The surface this antibody Fv covers on Group-specific protein, from Bacillus, runs from the N-terminal segment across several strands and loops to the edge of a helix. It mixes aromatic and aliphatic side chains with acidic ones and exposed backbone. All structures and outcomes here come from computation, not experiment.

The target sequence is MSPYSKITVSSGKTYMTPFDLQHLIEKMMSGNNGKICDEFIQIVTIDTETGEEKQVVLNPQQIVVMEEAKFKRTPHVPAVFKYENQ

The starting antibody is VH: QVQLVQSGGEVKKPGASVKVSCKASGYTFDFHPLSWVRQAPGQGLEWMGWIYIFFGIANYEQKFQGRVTMTTDTSTGTAYMELRSLTSDDTAVYYCARGGYDKKRSPGSFGMDVWGQGTTVTVSS VL: DIQLTQSPDSLAVSLGERATINCKSSQSLQFEDSDIYYLAWYQQKPGQPPKLLIYWADTRESGVPDRFSGSGSGTDFTLTISSLQAEDVAVYYCQQKYLSRLTFGGGTKVDIK

The two are predicted to dock like this:
């Protein structure tokens, strides 16, 4: 499981956060018996274009999707053509 | 088991560049950010920046912005740090160091849990 | 920028006695929704790379002897070696990572008295 997750909120805005999906879900539940926490939670986000981190205060009730971040590499291909692109 | 092995020491003249390599083994290279840290003779540790290998994005300390480039080759599990326009003040041991990963917290928040052996760069005329 | 100030610069302690090293941060290292402080401690012996001892202010890295302990909160942190041994002669560094910024303290040299 990748160590990063993507959050989409009801506005359509997305955030990349350095929690794997399992721990992100647990953080957003905060032991609320399998229900999303109804208090604001502070998380760290990563700007994937600059590498800058920021703290964001998030309403978990506004989360629409939590998903594992995908590594943006092509699948394994024969080495000859792959090496020429590096 | 988990290792970071760096390229050998180098002697450079002022104005030259140096590129240090750091080969990782025994772990999932892309999951851990990698820092570069240097130490001048008799001095403390100085963080130069890191790369989020998963995203391919480097974050440089302001002092080095414009002079340093941190890259990776994920097919070989190798990281590179290039420092340009060298002066005698750049004489130091250069370390690569892996940011710790715990599934519960952000990568790197646990400090640097594995370090390379260091690469001595000497800048002299 | 977050600055870390270590004290003392050097310290001499008799074998078997307690060594105490302080690290002060120019601002709080706490995340508001947890008891996590982004502070780590390293040991560095001559000719060797640093070795991680403590992270999150008080959590011992695997394989680190329990005579090493970390404590503190907010801006004030302490590394304690409860019974100094000969192999503990080294320079000790604190390190913070608050968001995208990572800095080290100036180091504390520990010697045997």
């Amino acid at each position: 499981m990748s160590p990063y997750s993507k959050i989409t909120v009801s506005s359509g805005k997305t955030y990349m956060t350095p929690f794997d999906l399992q721990h992100l879900i647990e953080k957003m539940m905060s032991g609320n018996n399998g229900k999303i926490c109804d208090e604001f939670i502070q998380i760290v986000t990563i700007d994937t274009e600059t590498g800058e981190e920021k703290q964001v205060v998030l309403n978990p009730q506004q989360i629409v999707v939590m998903e594992e971040a995908k590594f943006k590499r092509t699948p394994h291909v024969p080495a000859v053509f792959k090496y020429e692109n590096q | 088991q988990v290792q970071l092995v760096q390229s050998g020491g180098e002697v450079k003249k002022p104005g030259a560049s140096v590129k240090v390599s750091c080969k990782a083994s025994g772990y999932t290279f892309d999951f851990h950010p990698l820092s570069w840290v240097r130490q001048a003779p008799g001095q403390g540790l100085e963080w130069m920046g890191w790369i989020y290998i998963f995203f391919g994005i480097a974050n440089y300390e302001q002092k080095f912005q414009g002079r340093v480039t941190m890259t990776t080759d994920t097919s070989t599990g190798t990281a590179y740090m290039e420092l340009r326009s060298l002066t005698s003040d750049d004489t130091a041991v250069y370390y690569c160091a892996r940011g710790g990963y715990d599934k519960k917290r952000s990568p790197g928040s646990f400090g640097m849990d594995v370090w390379g052996q260091g690469t001595t760069v000497t800048v002299s005329s | 920028d977050i600055q870390l100030t270590q004290s003392p610069d050097s310290l001499a302690v008799s074998l078997g006695e307690r060594a105490t090293i302080n690290c002060k941060s120019s601002q709080s290292l706490q995340f508001e929704d947890s008891d996590i402080y982004y502070l780590a401690w390293y040991q560095q012996k001559p000719g060797q790379p640093p070795k991680l001892l403590i992270y999150w202010a008080d959590t011992r890295e695997s394989g680190v002897p329990d005579r090493f302990s970390g404590s503190g909160s907010g801006t004030d942190f302490t590394l304690t070696i409860s019974s100094l041994q000969a192999e503990d002669v080294a320079v000790y560094y604190c390190q913070q990572k608050y968001l995208s910024r990572l800095t080290f303290g100036g180091g504390t040299k520990v010697d045997i008295k």

Numbering is sequential along each chain. Antibody residues are marked heavy or light; all others are the target's. Each mutant is compared with the reference, the best design so far, and its substitutions carry forward only if it improves on that design.

What's the verdict on light Glu32 to Ile with light Leu99 to Ile? Neutral: predicted binding is about the same. Light Ile32 rests against Gln42 and Ile43, where the glutamate only grazed Gln42. Light Ile99 keeps Val44 and Glu53 but trades Lys54 for Gln55. The pose shifts, and gains may offset losses.

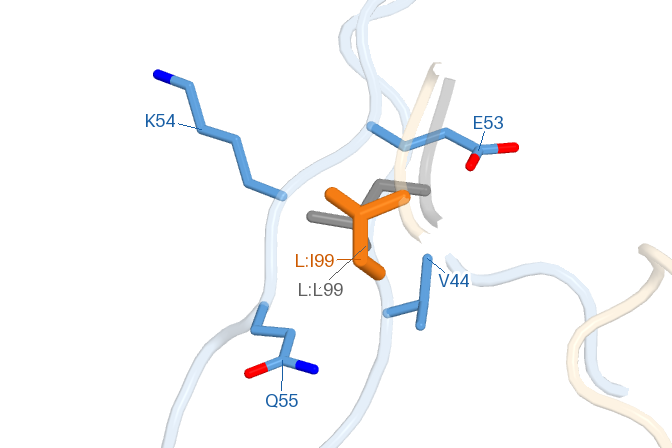
Light Leu99 to Ile, with the old side chain gray, the new one orange, and target Val44, Glu53, Lys54 and Gln55 blue. These views use one predicted model apiece and draw its polar contacts as dashes; some don't hold up in repeat predictions, and the text doesn't count them.

Are heavy Asp30 to Lys, heavy Tyr52 to Lys and light Phe31 to Ile together harmful or helpful? Very harmful, the prediction says. No reliable complex emerges, so we can only consider what is removed. Heavy Asp30 touched Phe71, light Phe31 touched Val44, and heavy Tyr52 lay against Tyr4, Ile46 and Gly51 while hydrogen bonding to Glu53. Losing either aromatic ring could be costly.

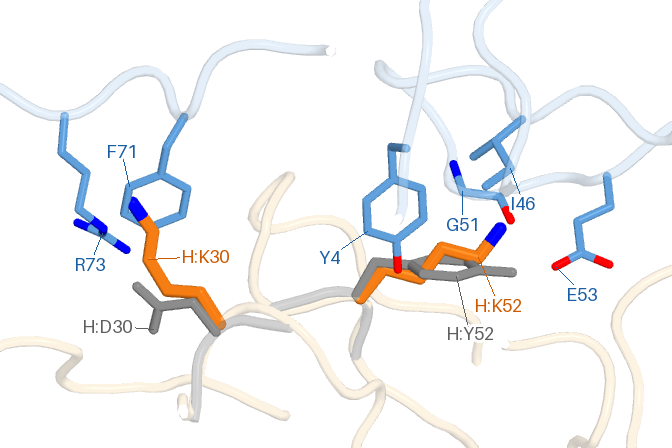
Heavy Tyr52 to Lys and Asp30 to Lys, overlaid on the earlier pose, near target Tyr4, Ile46, Glu53 and Phe71.

True or false: heavy Pro33 to Tyr with heavy Tyr52 to Arg binds about as well as the reference? False; it is predicted to bind worse. Heavy Arg52 forms a salt bridge with Glu53 and a hydrogen bond to the Gly51 backbone, but loses Tyr4. Heavy Tyr33 finds no lasting partner, where proline brushed Tyr4, and the pose moves. Charge pairing may be a poor substitute for the ring, though either substitution could be responsible.

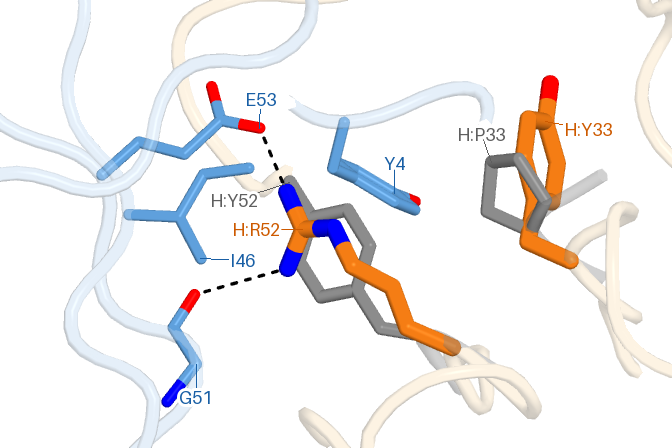
Heavy Tyr52 to Arg and Pro33 to Tyr beside target Tyr4, Ile46, Gly51 and Glu53.

Should we expect weaker binding from heavy Lys104 to Leu with heavy Ser106 to Gly? No, about the same. Leucine leans on His23 as lysine did, suggesting that this contact needs no charge. Glycine gives up most of serine's contact with Pro18 at no evident net cost.

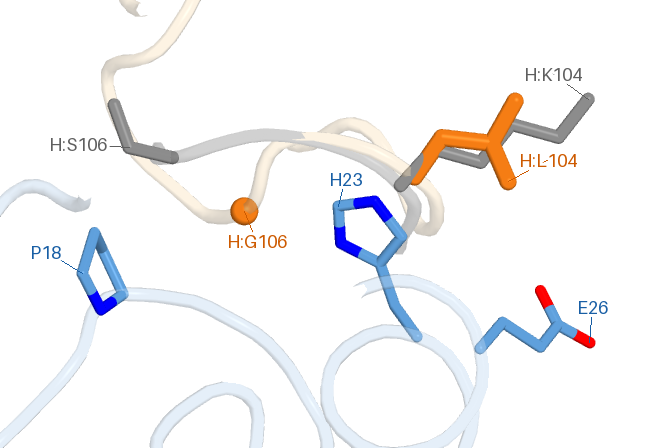
Heavy Ser106 to Gly and Lys104 to Leu near target Pro18, His23 and Glu26.

In the model, do heavy Ile57 to Thr and heavy Gly108 to His tighten or loosen the complex? They tighten it, and this mutant becomes the reference. Histidine reaches Pro3, Tyr4 and Pro18, where glycine had no steady contact. Threonine keeps Glu49 and Thr50, releasing Thr48 and Gly51, and heavy Tyr101 gains a hydrogen bond to Asp20. Both the added ring and a more polar residue beside an acidic loop could help.

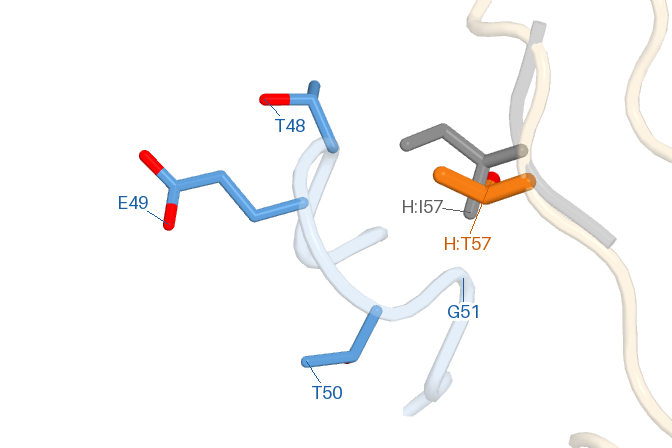
Heavy Ile57 to Thr alongside target Thr48, Glu49, Thr50 and Gly51.

What's the verdict on heavy Gly99 to Ala? Favourable: predicted binding improves, and we have a new reference. Neither residue holds any contact with the target. Yet further along CDR-H3, heavy Lys104 gains a backbone hydrogen bond to His23, and heavy Ser106 bonds to the Asp20 backbone, although heavy His108 leaves Pro18. Alanine allows fewer backbone conformations than glycine, so it may steady the loop from its base.

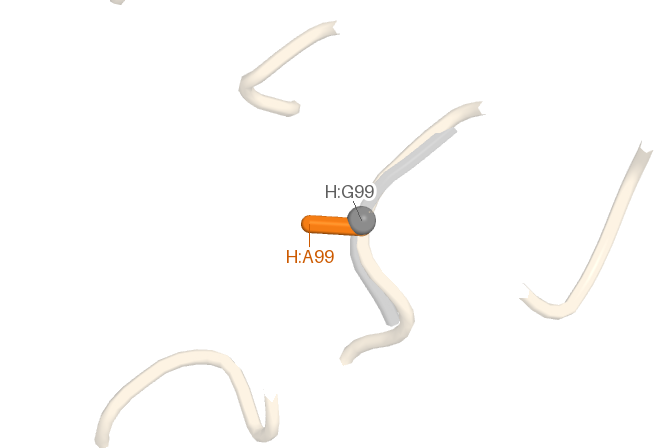
Heavy Gly99 to Ala, with the old binder overlaid on the new pose and no target residue near enough to draw.

Is heavy Tyr27 to Ile harmful or helpful? Harmful, going by the model. The tyrosine only skimmed His76, Pro78 and Phe81, and isoleucine keeps none of them. Such faint contacts hardly explain the loss; perhaps the ring supports the shape of CDR-H1.

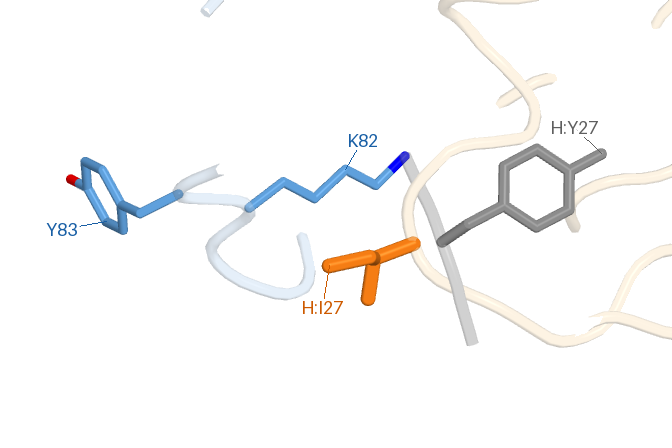
Heavy Tyr27 to Ile near target Lys82 and Tyr83.

Suppose I claim that heavy Phe29 to Glu, heavy Ile53 to Val and heavy Tyr101 to Asn together leave binding unchanged. True or false? False; predicted binding is far worse, with no dependable pose. Heavy Phe29 made a backbone hydrogen bond with His76, heavy Ile53 had no steady contact, and heavy Tyr101 engaged Pro3 and Asp20. A phenylalanine at this CDR-H1 position usually points into the antibody, so a charge could disturb the loop.

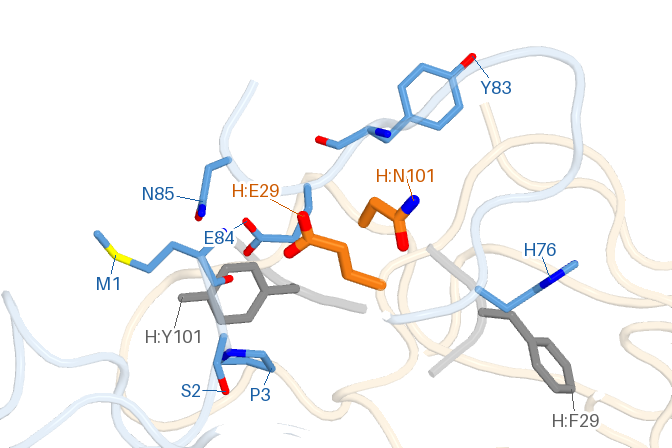
Heavy Phe29 to Glu and Tyr101 to Asn, overlaid on the earlier pose, near target Pro3, His76 and Tyr83.

Should heavy Ser106 to Gly, on its own, bind worse than the reference? No, the prediction is about the same. Serine touched Phe19 and His23 and bonded to the Asp20 backbone, while glycine merely brushes His23. Those contacts seem dispensable.

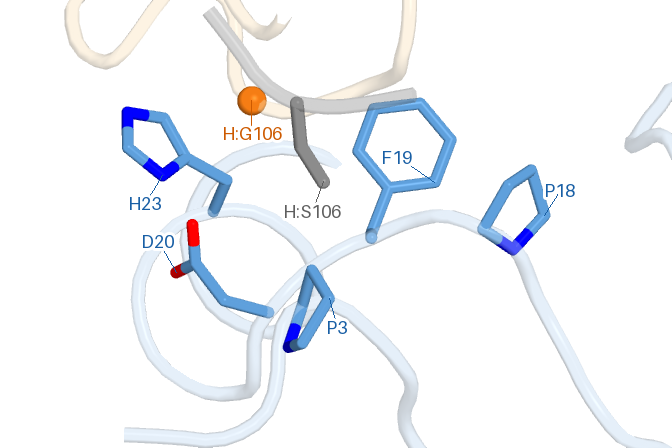
Heavy Ser106 to Gly beside target Pro18, Phe19, Asp20 and His23.

Does heavy Phe31 to Asp tighten or loosen the modelled complex? Neither, appreciably. The ring covered Met1, Ser2, Pro3 and Pro75, while aspartate retains only Pro3. Packing against a chain terminus, which is often mobile, may be worth little.

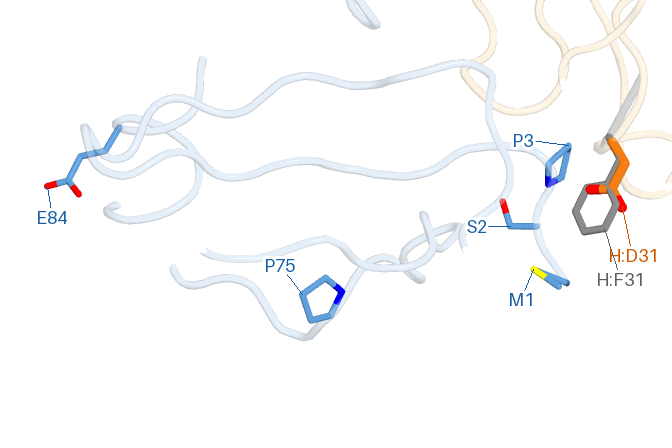
Heavy Phe31 to Asp near target Met1, Ser2, Pro3 and Pro75.

And the verdict on heavy Phe54 to Leu? Unfavourable, with weaker predicted binding. Leucine still meets Tyr4 and Phe71 but loses Ser2, Ala69 and Lys70, and light Glu32 loses contacts too. Hydrophobicity alone seems insufficient here; a broad, flat ring probably fills the site better.

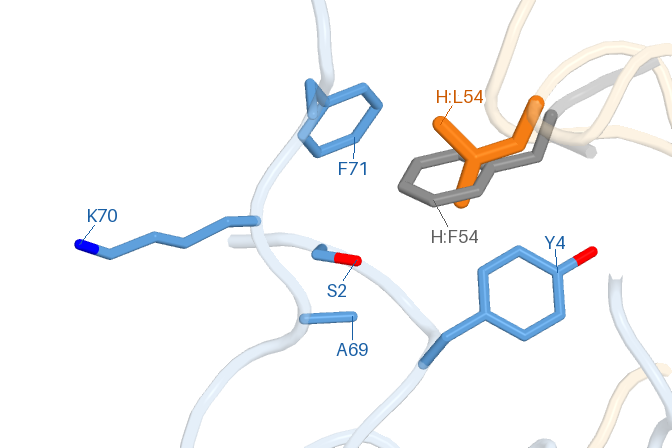
Heavy Phe54 to Leu among target Ser2, Tyr4, Ala69, Lys70 and Phe71.

Is light Leu99 to Trp with light Ser100 to Arg harmful or helpful? Severely harmful in the model, which cannot settle on a pose. Light Leu99 lay against Glu53 and Lys54, and light Ser100 hydrogen bonded to the Glu53 backbone. So close to the target's strand, the larger side chains may lack room.

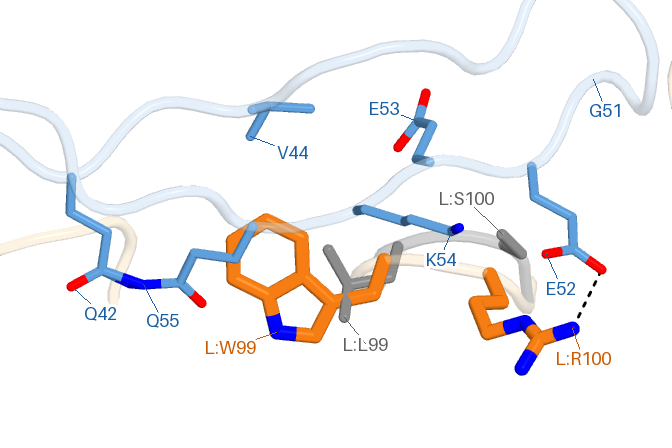
Light Leu99 to Trp and Ser100 to Arg near target Val44, Glu53, Lys54 and Gln55.

True or false: the mutant with heavy Gly26 to Thr, heavy Ser106 to Lys and light Ser100 to Ile matches the reference? False; it is predicted to bind far worse, and its placement is uncertain. Heavy Gly26 only grazed Pro78 and Phe81, while heavy Ser106 and light Ser100 bonded to the backbones of Asp20 and Glu53 respectively. Every replacement adds bulk, so crowding is plausible, but we cannot say where.

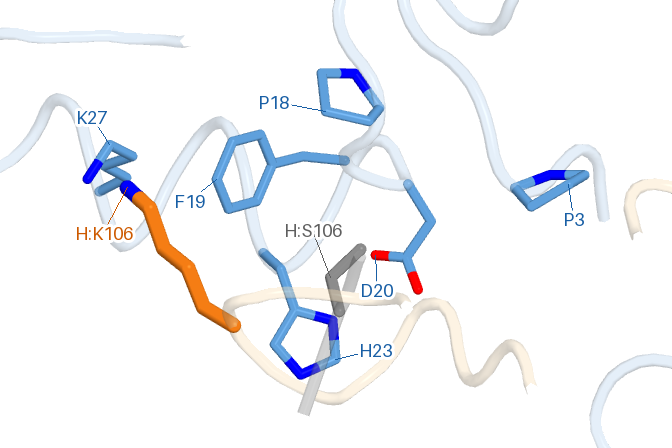
Heavy Ser106 to Lys, overlaid on the earlier pose, near target Phe19, Asp20, His23 and Lys27.

Would we expect heavy Tyr101 to Asn alone to weaken binding? No, it comes out about level. The contact with Pro3 and the bond to Asp20 disappear, while heavy His108 gains a hydrogen bond to Tyr4, perhaps compensating. The earlier collapse involving this substitution therefore probably required heavy Glu29, heavy Val53 or both.

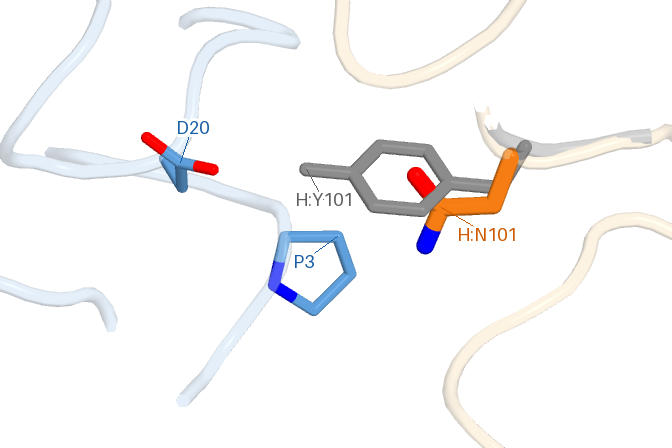
Heavy Tyr101 to Asn beside target Pro3 and Asp20.

Do heavy Phe31 to Asp, heavy Ser106 to Gly and heavy Pro107 to Ile tighten or loosen the computed complex? They tighten it, and all three enter the reference. Aspartate again keeps only Pro3, and glycine now makes a backbone-to-backbone hydrogen bond with Asp20. Isoleucine covers Pro18 and Phe19, as proline did. The first two substitutions were each neutral alone, which points to the isoleucine or the combination. Removing proline may let the loop settle closer.

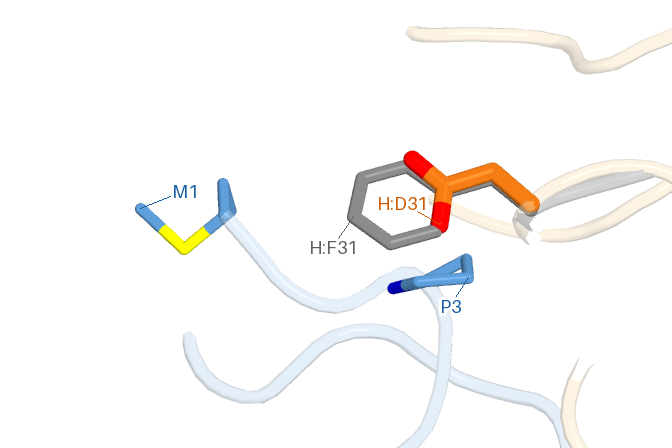
Heavy Phe31 to Asp near target Met1 and Pro3, with the old binder overlaid on the new pose.

What's the verdict on heavy Gly106 to Gln with heavy His108 to Val? Strongly unfavourable for predicted binding. Glutamine still hydrogen bonds to Asp20, but the backbone pairing goes, as does the bond from heavy Lys104 to His23. Valine loses Pro3 and scarcely reaches Tyr4. A displaced loop, the missing ring or both may be to blame.

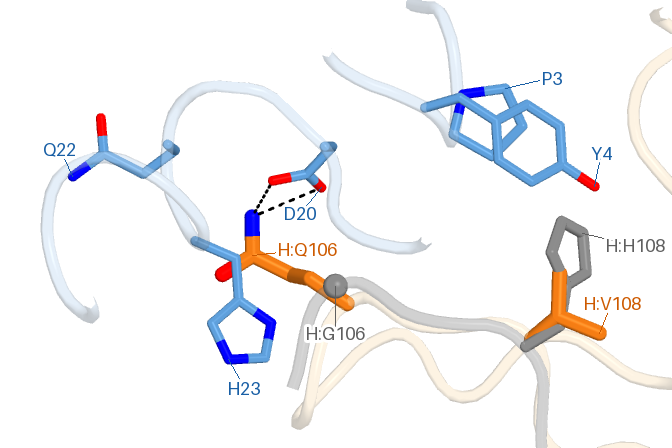
Heavy Gly106 to Gln and His108 to Val near target Pro3, Tyr4, Asp20 and His23.

Are heavy Tyr52 to Phe, heavy Asn59 to Tyr and light Asp33 to Phe harmful or helpful? Very harmful, by prediction. Heavy Phe52 loses Tyr4 and, lacking the hydroxyl, the bond to Glu53. Heavy Tyr59 touches Gly51 and Glu52 but forfeits asparagine's bond to the Gly51 backbone. Light Phe33 sits more fully on Gln42, while light Glu32 loses its salt bridge with Lys27. The added packing apparently cannot replace these polar links.

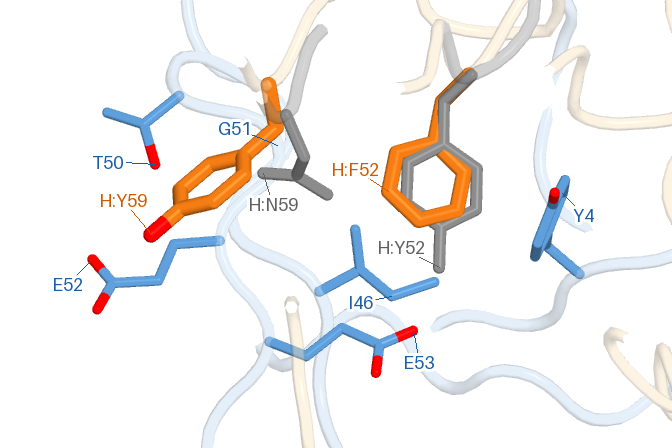
Heavy Tyr52 to Phe and Asn59 to Tyr beside target Tyr4, Ile46, Gly51, Glu52 and Glu53.

True or false: heavy Asp31 to Tyr, heavy Thr57 to Val and heavy Ile107 to Gly together bind about as well as the reference? True, as modelled. Tyrosine touches Pro3 as aspartate did, and valine adds Gly51 to Glu49 and Thr50. Glycine nearly abandons Pro18 and Phe19, but light Phe31 picks up Pro18. Unless gains mask a loss, isoleucine's bulk is not essential.

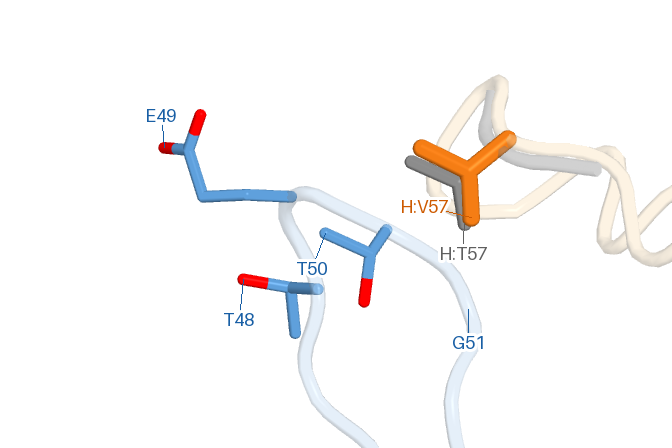
Heavy Thr57 to Val alongside target Thr48, Glu49, Thr50 and Gly51.

The best design carries heavy Asp31, Thr57, Ala99, Gly106, Ile107 and His108, with the light chain unchanged. It has a confidently modelled interface and is predicted to bind far better than the start.

Its sequence is VH: QVQLVQSGGEVKKPGASVKVSCKASGYTFDDHPLSWVRQAPGQGLEWMGWIYIFFGTANYEQKFQGRVTMTTDTSTGTAYMELRSLTSDDTAVYYCARAGYDKKRGIHSFGMDVWGQGTTVTVSS VL: DIQLTQSPDSLAVSLGERATINCKSSQSLQFEDSDIYYLAWYQQKPGQPPKLLIYWADTRESGVPDRFSGSGSGTDFTLTISSLQAEDVAVYYCQQKYLSRLTFGGGTKVDIK

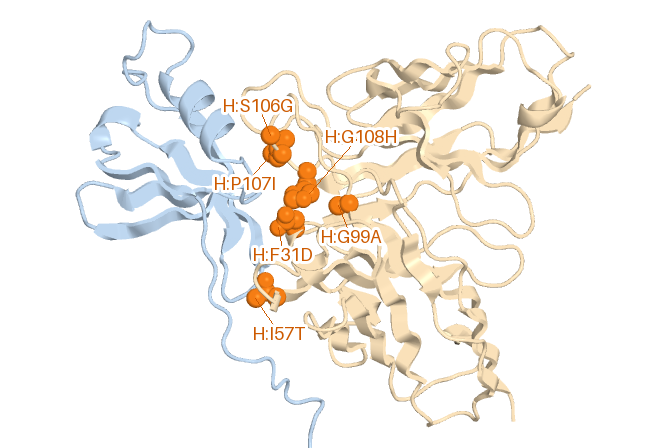
The final complex, with the target pale blue, the binder pale orange, and side chains that differ from the start as orange spheres.

So what does this target want? The predictions favor aromatic cover around Pro3, Tyr4 and Phe71, most clearly from heavy Phe54, with heavy Phe55 and His108 alongside. Along Gly51 to Glu53, they favor well-placed polar groups: heavy Tyr52 and Asn59, and light Ser100 and Lys97, the last forming a salt bridge with Glu53. Near Asp20 and His23, they favor backbone hydrogen bonds from CDR-H3, with alanine at heavy 99 and a small residue at heavy 106. Heavy 31 and 101 are more forgiving.

They argue against giving up the rings at heavy 27 and 54. On the less certain evidence of combined substitutions, they also argue against replacing heavy Tyr52, putting a charge at heavy 29, or adding bulk at heavy 106 or light 99 and 100.